Client: The target is holo-[acyl-carrier-protein] synthase from Pseudomonadota.

Target sequence: MIIGIGTDIVKISRIHQALTRFGHRFAEKILTEYEMDRFKKHVQPARYLAKRFAVKEAFSKAMGTGIRSPVTWKNIGTTHYPSGAPRLDFSLTLQELVKSRGITHTHLTVTDEENMAIAFVILERD

Starting minibinder: DEELDRILARLRDEIEEYARENPGASSEMLDNLLFLLLLGGSNRGLERRAEFFMSQMNDEDRRVFRRYFNRYMERLREYHRRQRQ

Consultant: All structures and binding outcomes here are computed predictions, not measurements.

Client: Is L39K in the binder likely to hurt the interaction?

Consultant: Yes, it is predicted to hurt. Binder L39, on helix 2, rests against target F26 and F53, and with lysine there the complex cannot be modelled reliably. A charge is probably unwelcome in that aromatic patch. The starting design remains our baseline.

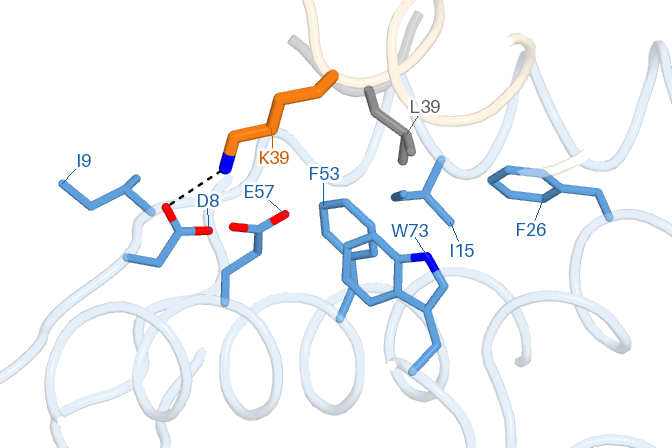
L39K, with the old side chain gray, the new one orange, and target residues including F26, F53 and W73 blue. Each close-up shows one of several predicted models, with close polar atoms joined by dashes; the text follows the consensus of the predictions, so the two can differ.

Client: Is L34E/F35Y an upgrade or a downgrade?

Consultant: A predicted upgrade, and the new baseline. Binder E34 keeps leucine's contact with target F22 and adds a salt bridge to R21. Binder Y35 still lies against target F22, F26 and K29, but gives up I30 and W73. More polar side chains may suit this mix of rings and positive charges, though neither change can be credited alone.

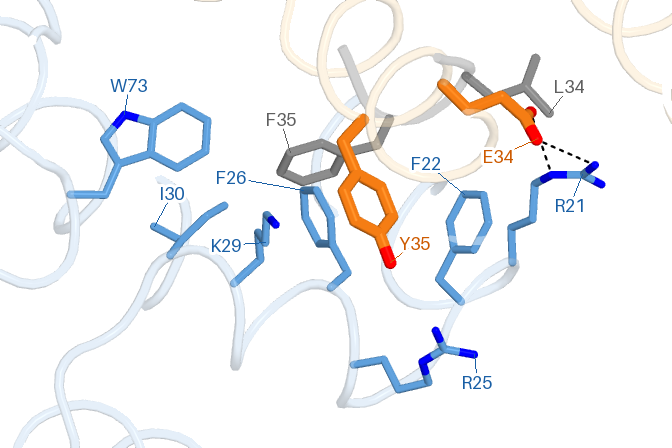
L34E/F35Y beside target R21, F22, F26 and K29.

Client: Is Y35F/R49M likely to harm binding?

Consultant: Yes, the predicted harm is large. In the baseline, binder Y35 meets target F22, F26 and K29, while binder R49, on helix 3, leans on target F53 and W73. This candidate has no dependable placement on the target, so contacts cannot tell us which change is responsible.

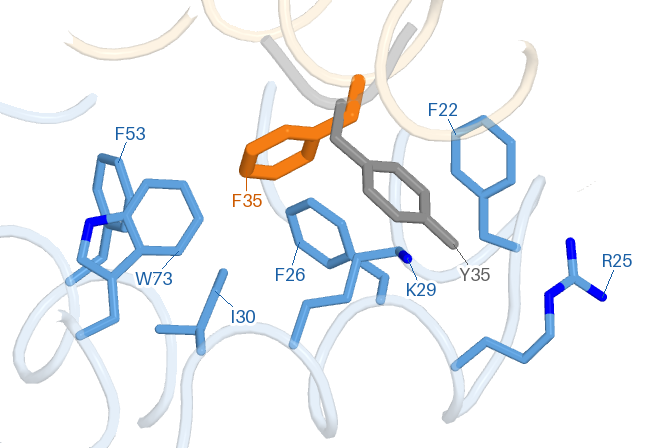
Y35F near target F22, F26 and K29.

Client: Does L8Q/E34D retain less affinity than the baseline?

Consultant: Yes, it is predicted to retain less. Binder position 8, on helix 1, only grazes target R14 either way, and D34 keeps the contacts with target R21 and F22. Elsewhere, binder L38 gains target F22, while binder D5 loses its salt bridge to R14. That loss may matter, but the contacts at the changed positions offer no explanation.

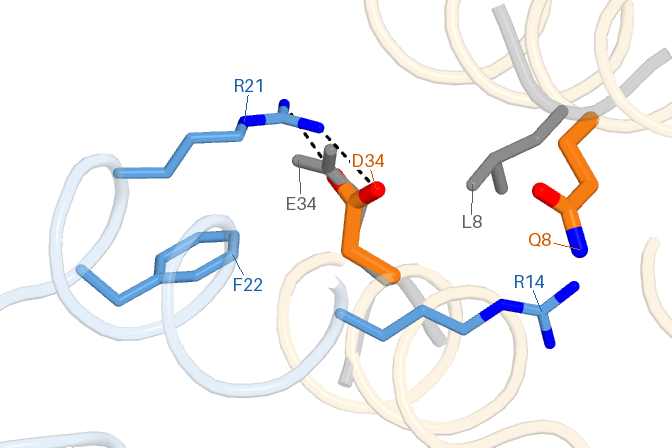
L8Q/E34D with target R14, R21 and F22.

Client: Would you expect L38A to hurt the interaction?

Consultant: No, predicted binding stays about the same, and the baseline stands. Binder L38 sits against target A18, whereas alanine only brushes R14 and A18. Binder D5 also loses its bridge to target R14, and binder D31 its contact with F22. The leucine apparently contributes little.

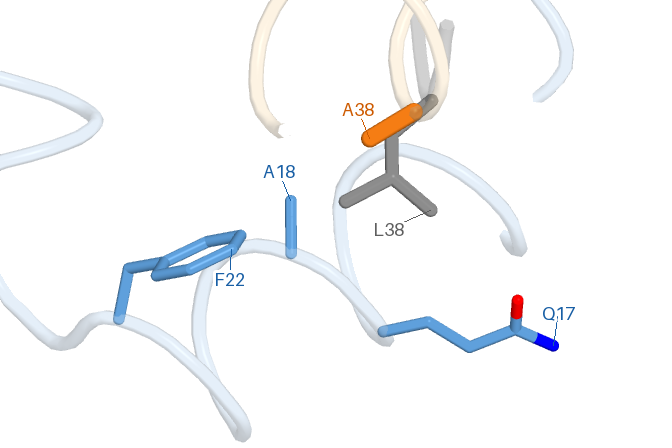
L38A facing target Q17, A18 and F22.

Client: For binding, is G45Q a step up or down?

Consultant: A large predicted step up, so it joins the baseline. Binder G45, on helix 3, has no lasting contact with the target. Glutamine hydrogen-bonds to target D8 and E57 and rests against K61, while binder L38 picks up target F22. A neutral amide plausibly suits this charged patch, and replacing glycine may also steady the helix.

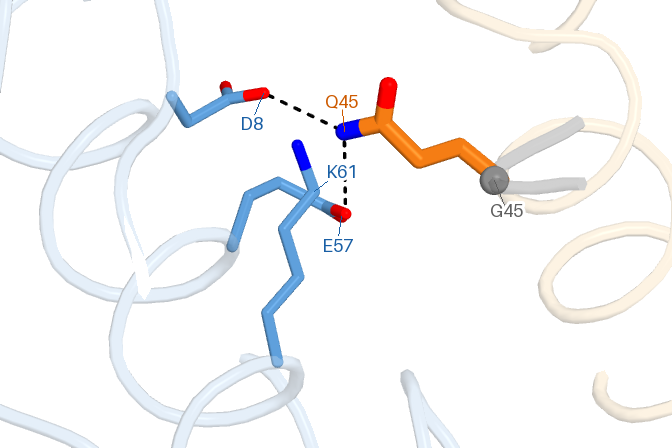
G45Q with target D8, E57 and K61.

Client: Is D31I likely to be harmful?

Consultant: Yes, it is predicted to be very harmful. Binder D31, on helix 2, touches target F22 and forms a salt bridge with R25. Isoleucine keeps only the F22 contact, which suggests that the charge pair is what matters here.

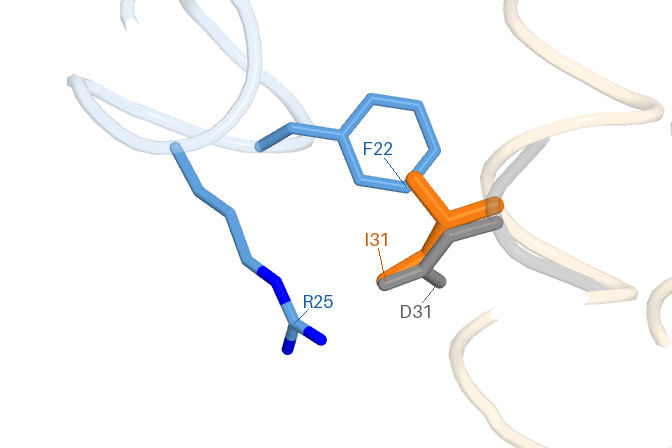
D31I beside target F22 and R25.

Client: Does E34F/F52D have less affinity than the baseline?

Consultant: Yes, far less by prediction, and no trustworthy bound arrangement emerges. The candidate removes the binder acid that pairs with target R21, along with the helix 3 ring that covers target I67 and T72. Either loss could be costly, and the two cannot be separated.

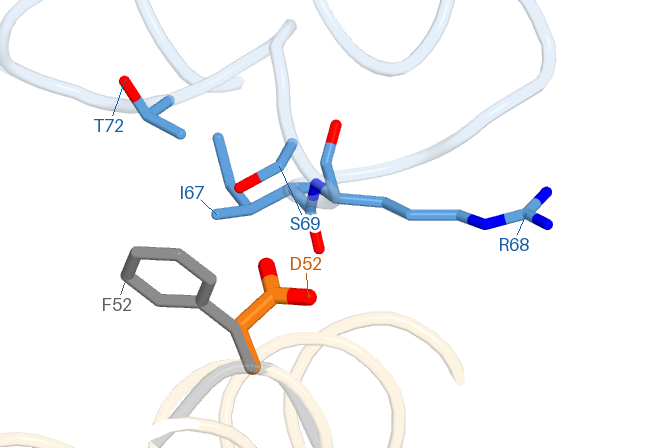
F52D, laid onto the baseline's pose, near target I67, R68, S69 and T72.

Client: Is L39F/Q45D likely to weaken the interaction?

Consultant: Yes, the modelled interaction is weaker. Binder F39 keeps target F26, F53 and W73 and adds I30, and binder F52 gains target W73. Binder D45 forms a salt bridge with target K61, but puts a negative charge beside D8 and E57, where glutamine makes hydrogen bonds. Repulsion may outweigh the added contacts, although F39 could share the blame.

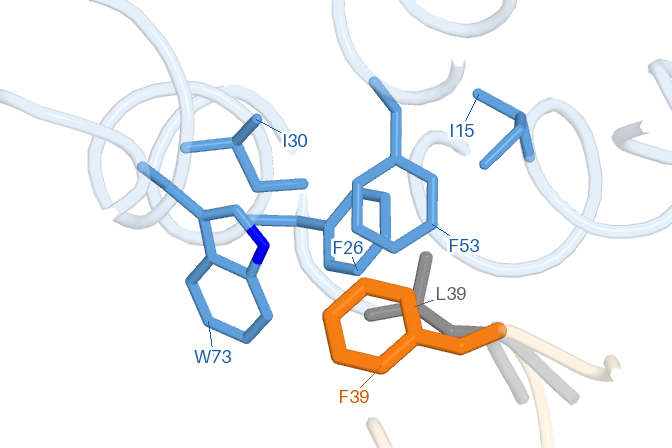
L39F among target I15, F26, I30, F53 and W73.

Client: Is Q45N an upgrade or a downgrade?

Consultant: A predicted downgrade. Asparagine offers the same amide on a side chain one carbon shorter. It only skims target D8 and K61, and the hydrogen bonds to D8 and E57 disappear. Reach seems to matter as well as chemistry, and the baseline keeps Q45.

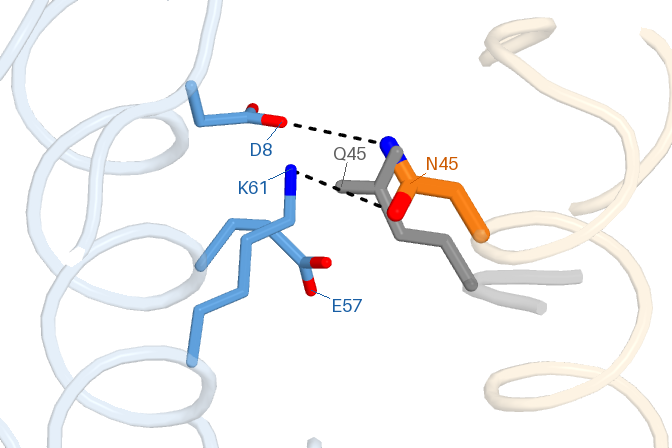
Q45N facing target D8, E57 and K61.

Client: Is R49M/F53E likely to damage binding?

Consultant: Yes, severe damage is predicted. Binder R49 pairs with target E57 and lies against target F53 and W73; methionine keeps only W73. The binder's own F53 rests on target K29 and W73, and glutamate trades that for a salt bridge to K29. Binder E28 and N32 also lose their bonds to K29, and L38 loses target F22. One new charge pair probably cannot repay all that.

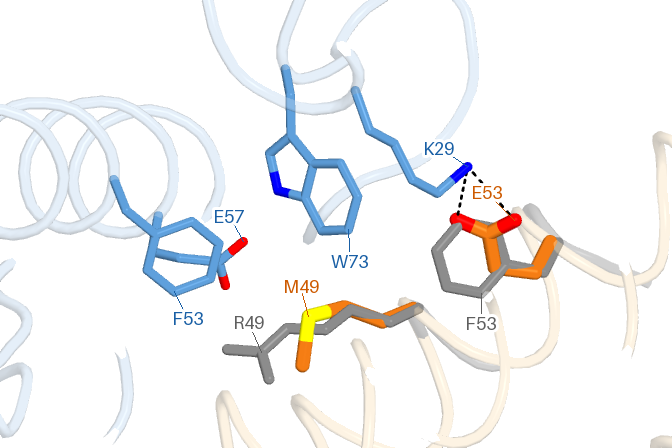
R49M/F53E with target K29, F53, E57 and W73.

Client: Does L38I/R49K hold the target less tightly than the baseline?

Consultant: Yes, much less tightly in the predictions. Binder I38 keeps target A18 but exchanges F22 for R14. Binder K49 preserves the bridge to target E57 and the W73 contact, yet loses target F53. Each conservative change thus gives up an aromatic partner, and either might explain the drop.

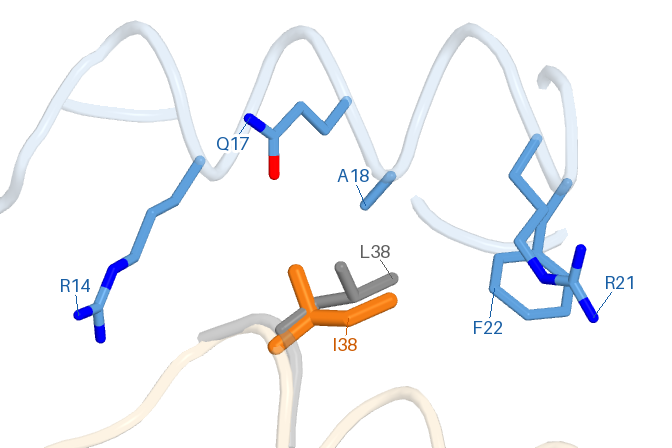
L38I near target R14, A18 and F22.

Client: Should I expect D5E/L38Y to hurt the interaction?

Consultant: No, it is predicted to help, and both changes enter the baseline. On helix 1, binder D5 has no stable partner at this point, whereas the longer E5 forms a salt bridge with target R14. Binder Y38 keeps target A18 and F22 and extends to Q17 and R21. Added reach may help at either position or both.

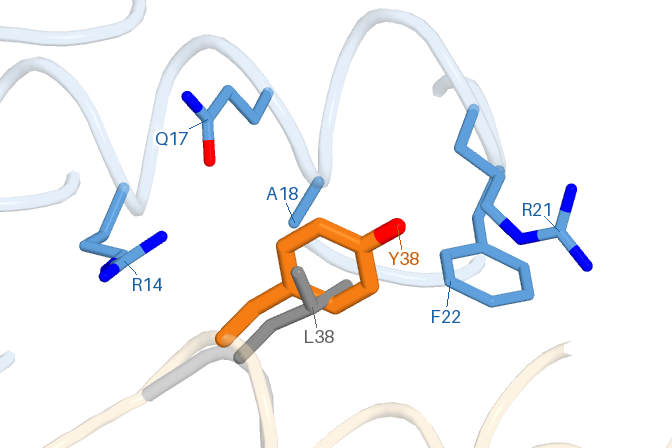
L38Y alongside target Q17, A18, R21 and F22.

Client: Does E28Y/Y35V move binding up or down?

Consultant: Far down, by prediction, and the binder sits differently on the target. Binder E28 pairs with target K29, while Y28 lies by R68 and S69. Binder V35 touches target I30 and W73 in place of F22, F26 and K29. Losing the charge pair, the large ring or both may unseat helix 2.

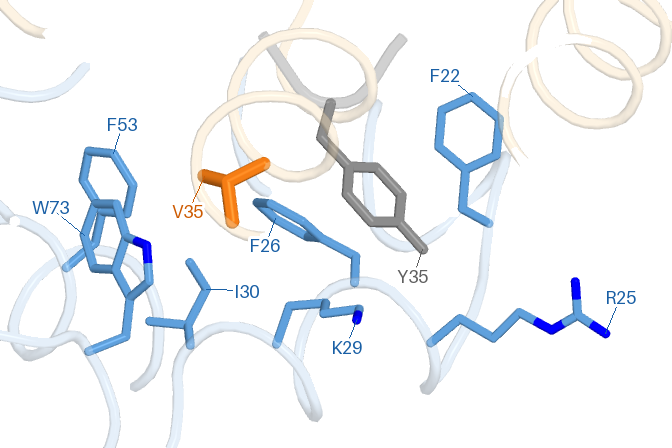
Y35V with target F22, F26, K29, I30 and W73.

Client: Is L37S likely to be harmful to binding?

Consultant: No, it is predicted to be beneficial, and it becomes the baseline. Binder L37, on helix 2, has no consistent target contact, and serine scarcely reaches target R14. Binder E16 and Y38 even lose their contacts with target R21, so the contacts do not explain the gain.

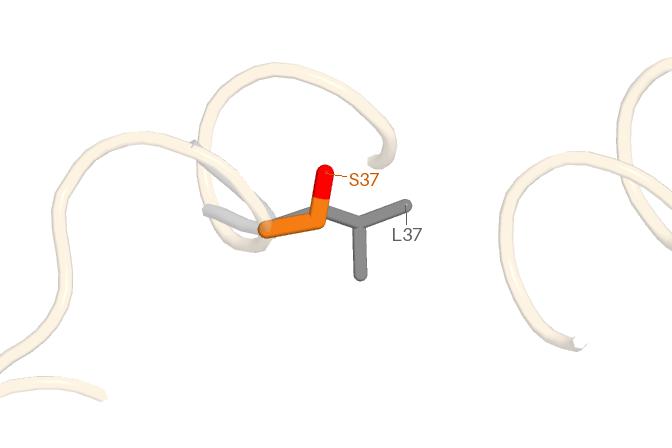
L37S, with no target residue close enough to be drawn.

Client: Does Y35F alone retain less affinity than the baseline?

Consultant: Yes, its computed affinity is lower. Without the hydroxyl, the ring keeps target F26 and K29 but leaves F22 for I30 and W73. Binder Y38 regains target R21, while binder F53 loses target K29. Tyrosine may hold the ring in a more useful place, toward F22.

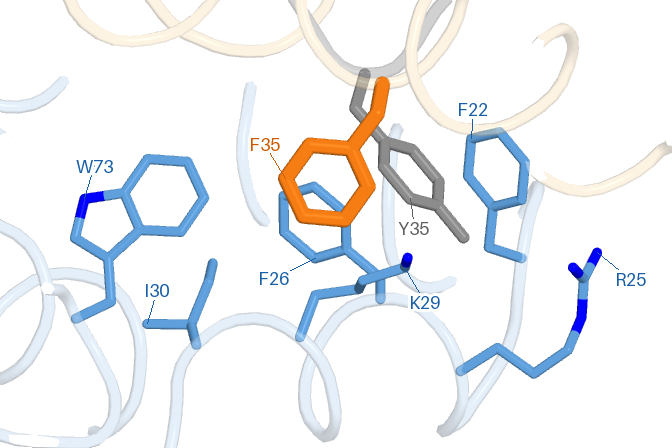
Y35F among target F22, F26, K29, I30 and W73.

Client: Is N32L/E34Q likely to hurt the interaction?

Consultant: No, the predicted interaction is about the same, so the baseline stays. Binder L32 replaces a hydrogen bond to target K29 with packing. Binder Q34 still touches target F22 and turns the R21 salt bridge into a hydrogen bond. Target R21 also gains a salt bridge from binder E16 and a hydrogen bond from Y38, which may compensate.

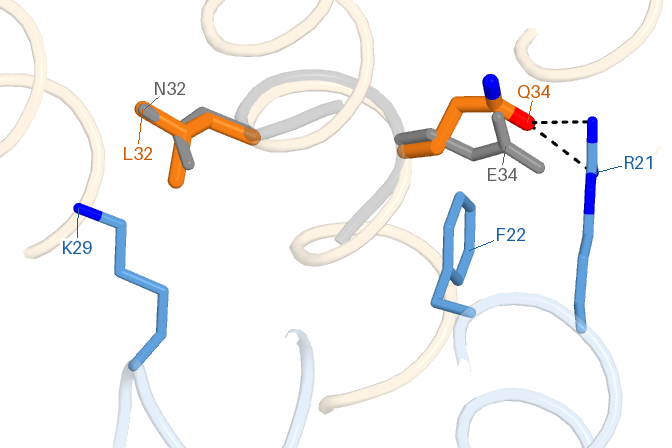
N32L/E34Q beside target R21, F22 and K29.

Client: Which design comes out best overall?

Consultant: The one carrying D5E/L34E/F35Y/L37S/L38Y/G45Q. Its predicted binding is far better than the start's, and its interface is modelled with confidence.

Final sequence: DEELERILARLRDEIEEYARENPGASSEMLDNLEYLSYLGGSNRQLERRAEFFMSQMNDEDRRVFRRYFNRYMERLREYHRRQRQ

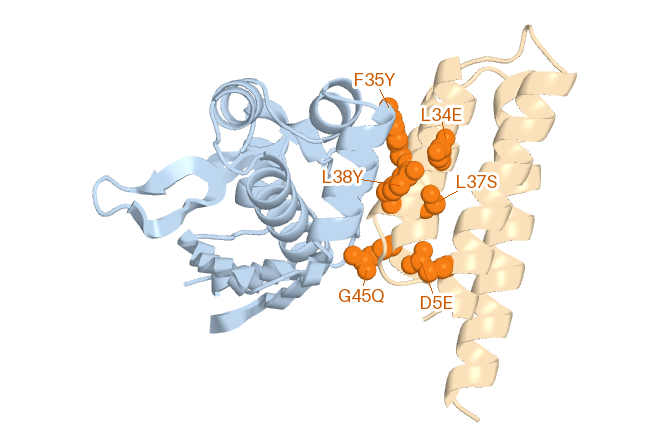
The whole final complex, with the target pale blue, the binder pale orange, and side chains that differ from the start as orange spheres.

Client: What does this target want from a binder?

Consultant: The predictions favor a hydrophobic core bordered by well-matched polar groups. In the core, binder Y35 and L39 cover target F22, F26, F53 and W73 between them, with tyrosine preferred to phenylalanine at 35. Binder R49, F52 and F53 extend that surface and look worth keeping, though the evidence comes only from paired changes.

At the border, the clearest preferences are a long, neutral amide at binder 45, reaching target D8 and E57, and an acid at binder 31 for target R25. Binder 34 appears to suit glutamate or glutamine facing target R21. Binder E5 and Y38 are favored together, and S37 is favored for reasons the contacts leave open.

The predictions argue against lysine at binder 39, isoleucine at 31 and a shorter side chain at 45. Candidates that exchange the rings at 35, 52 or 53 for small or acidic residues also fare very poorly, each alongside another change. A new salt bridge is no guarantee of better predicted binding when it costs packing or brings like charges together.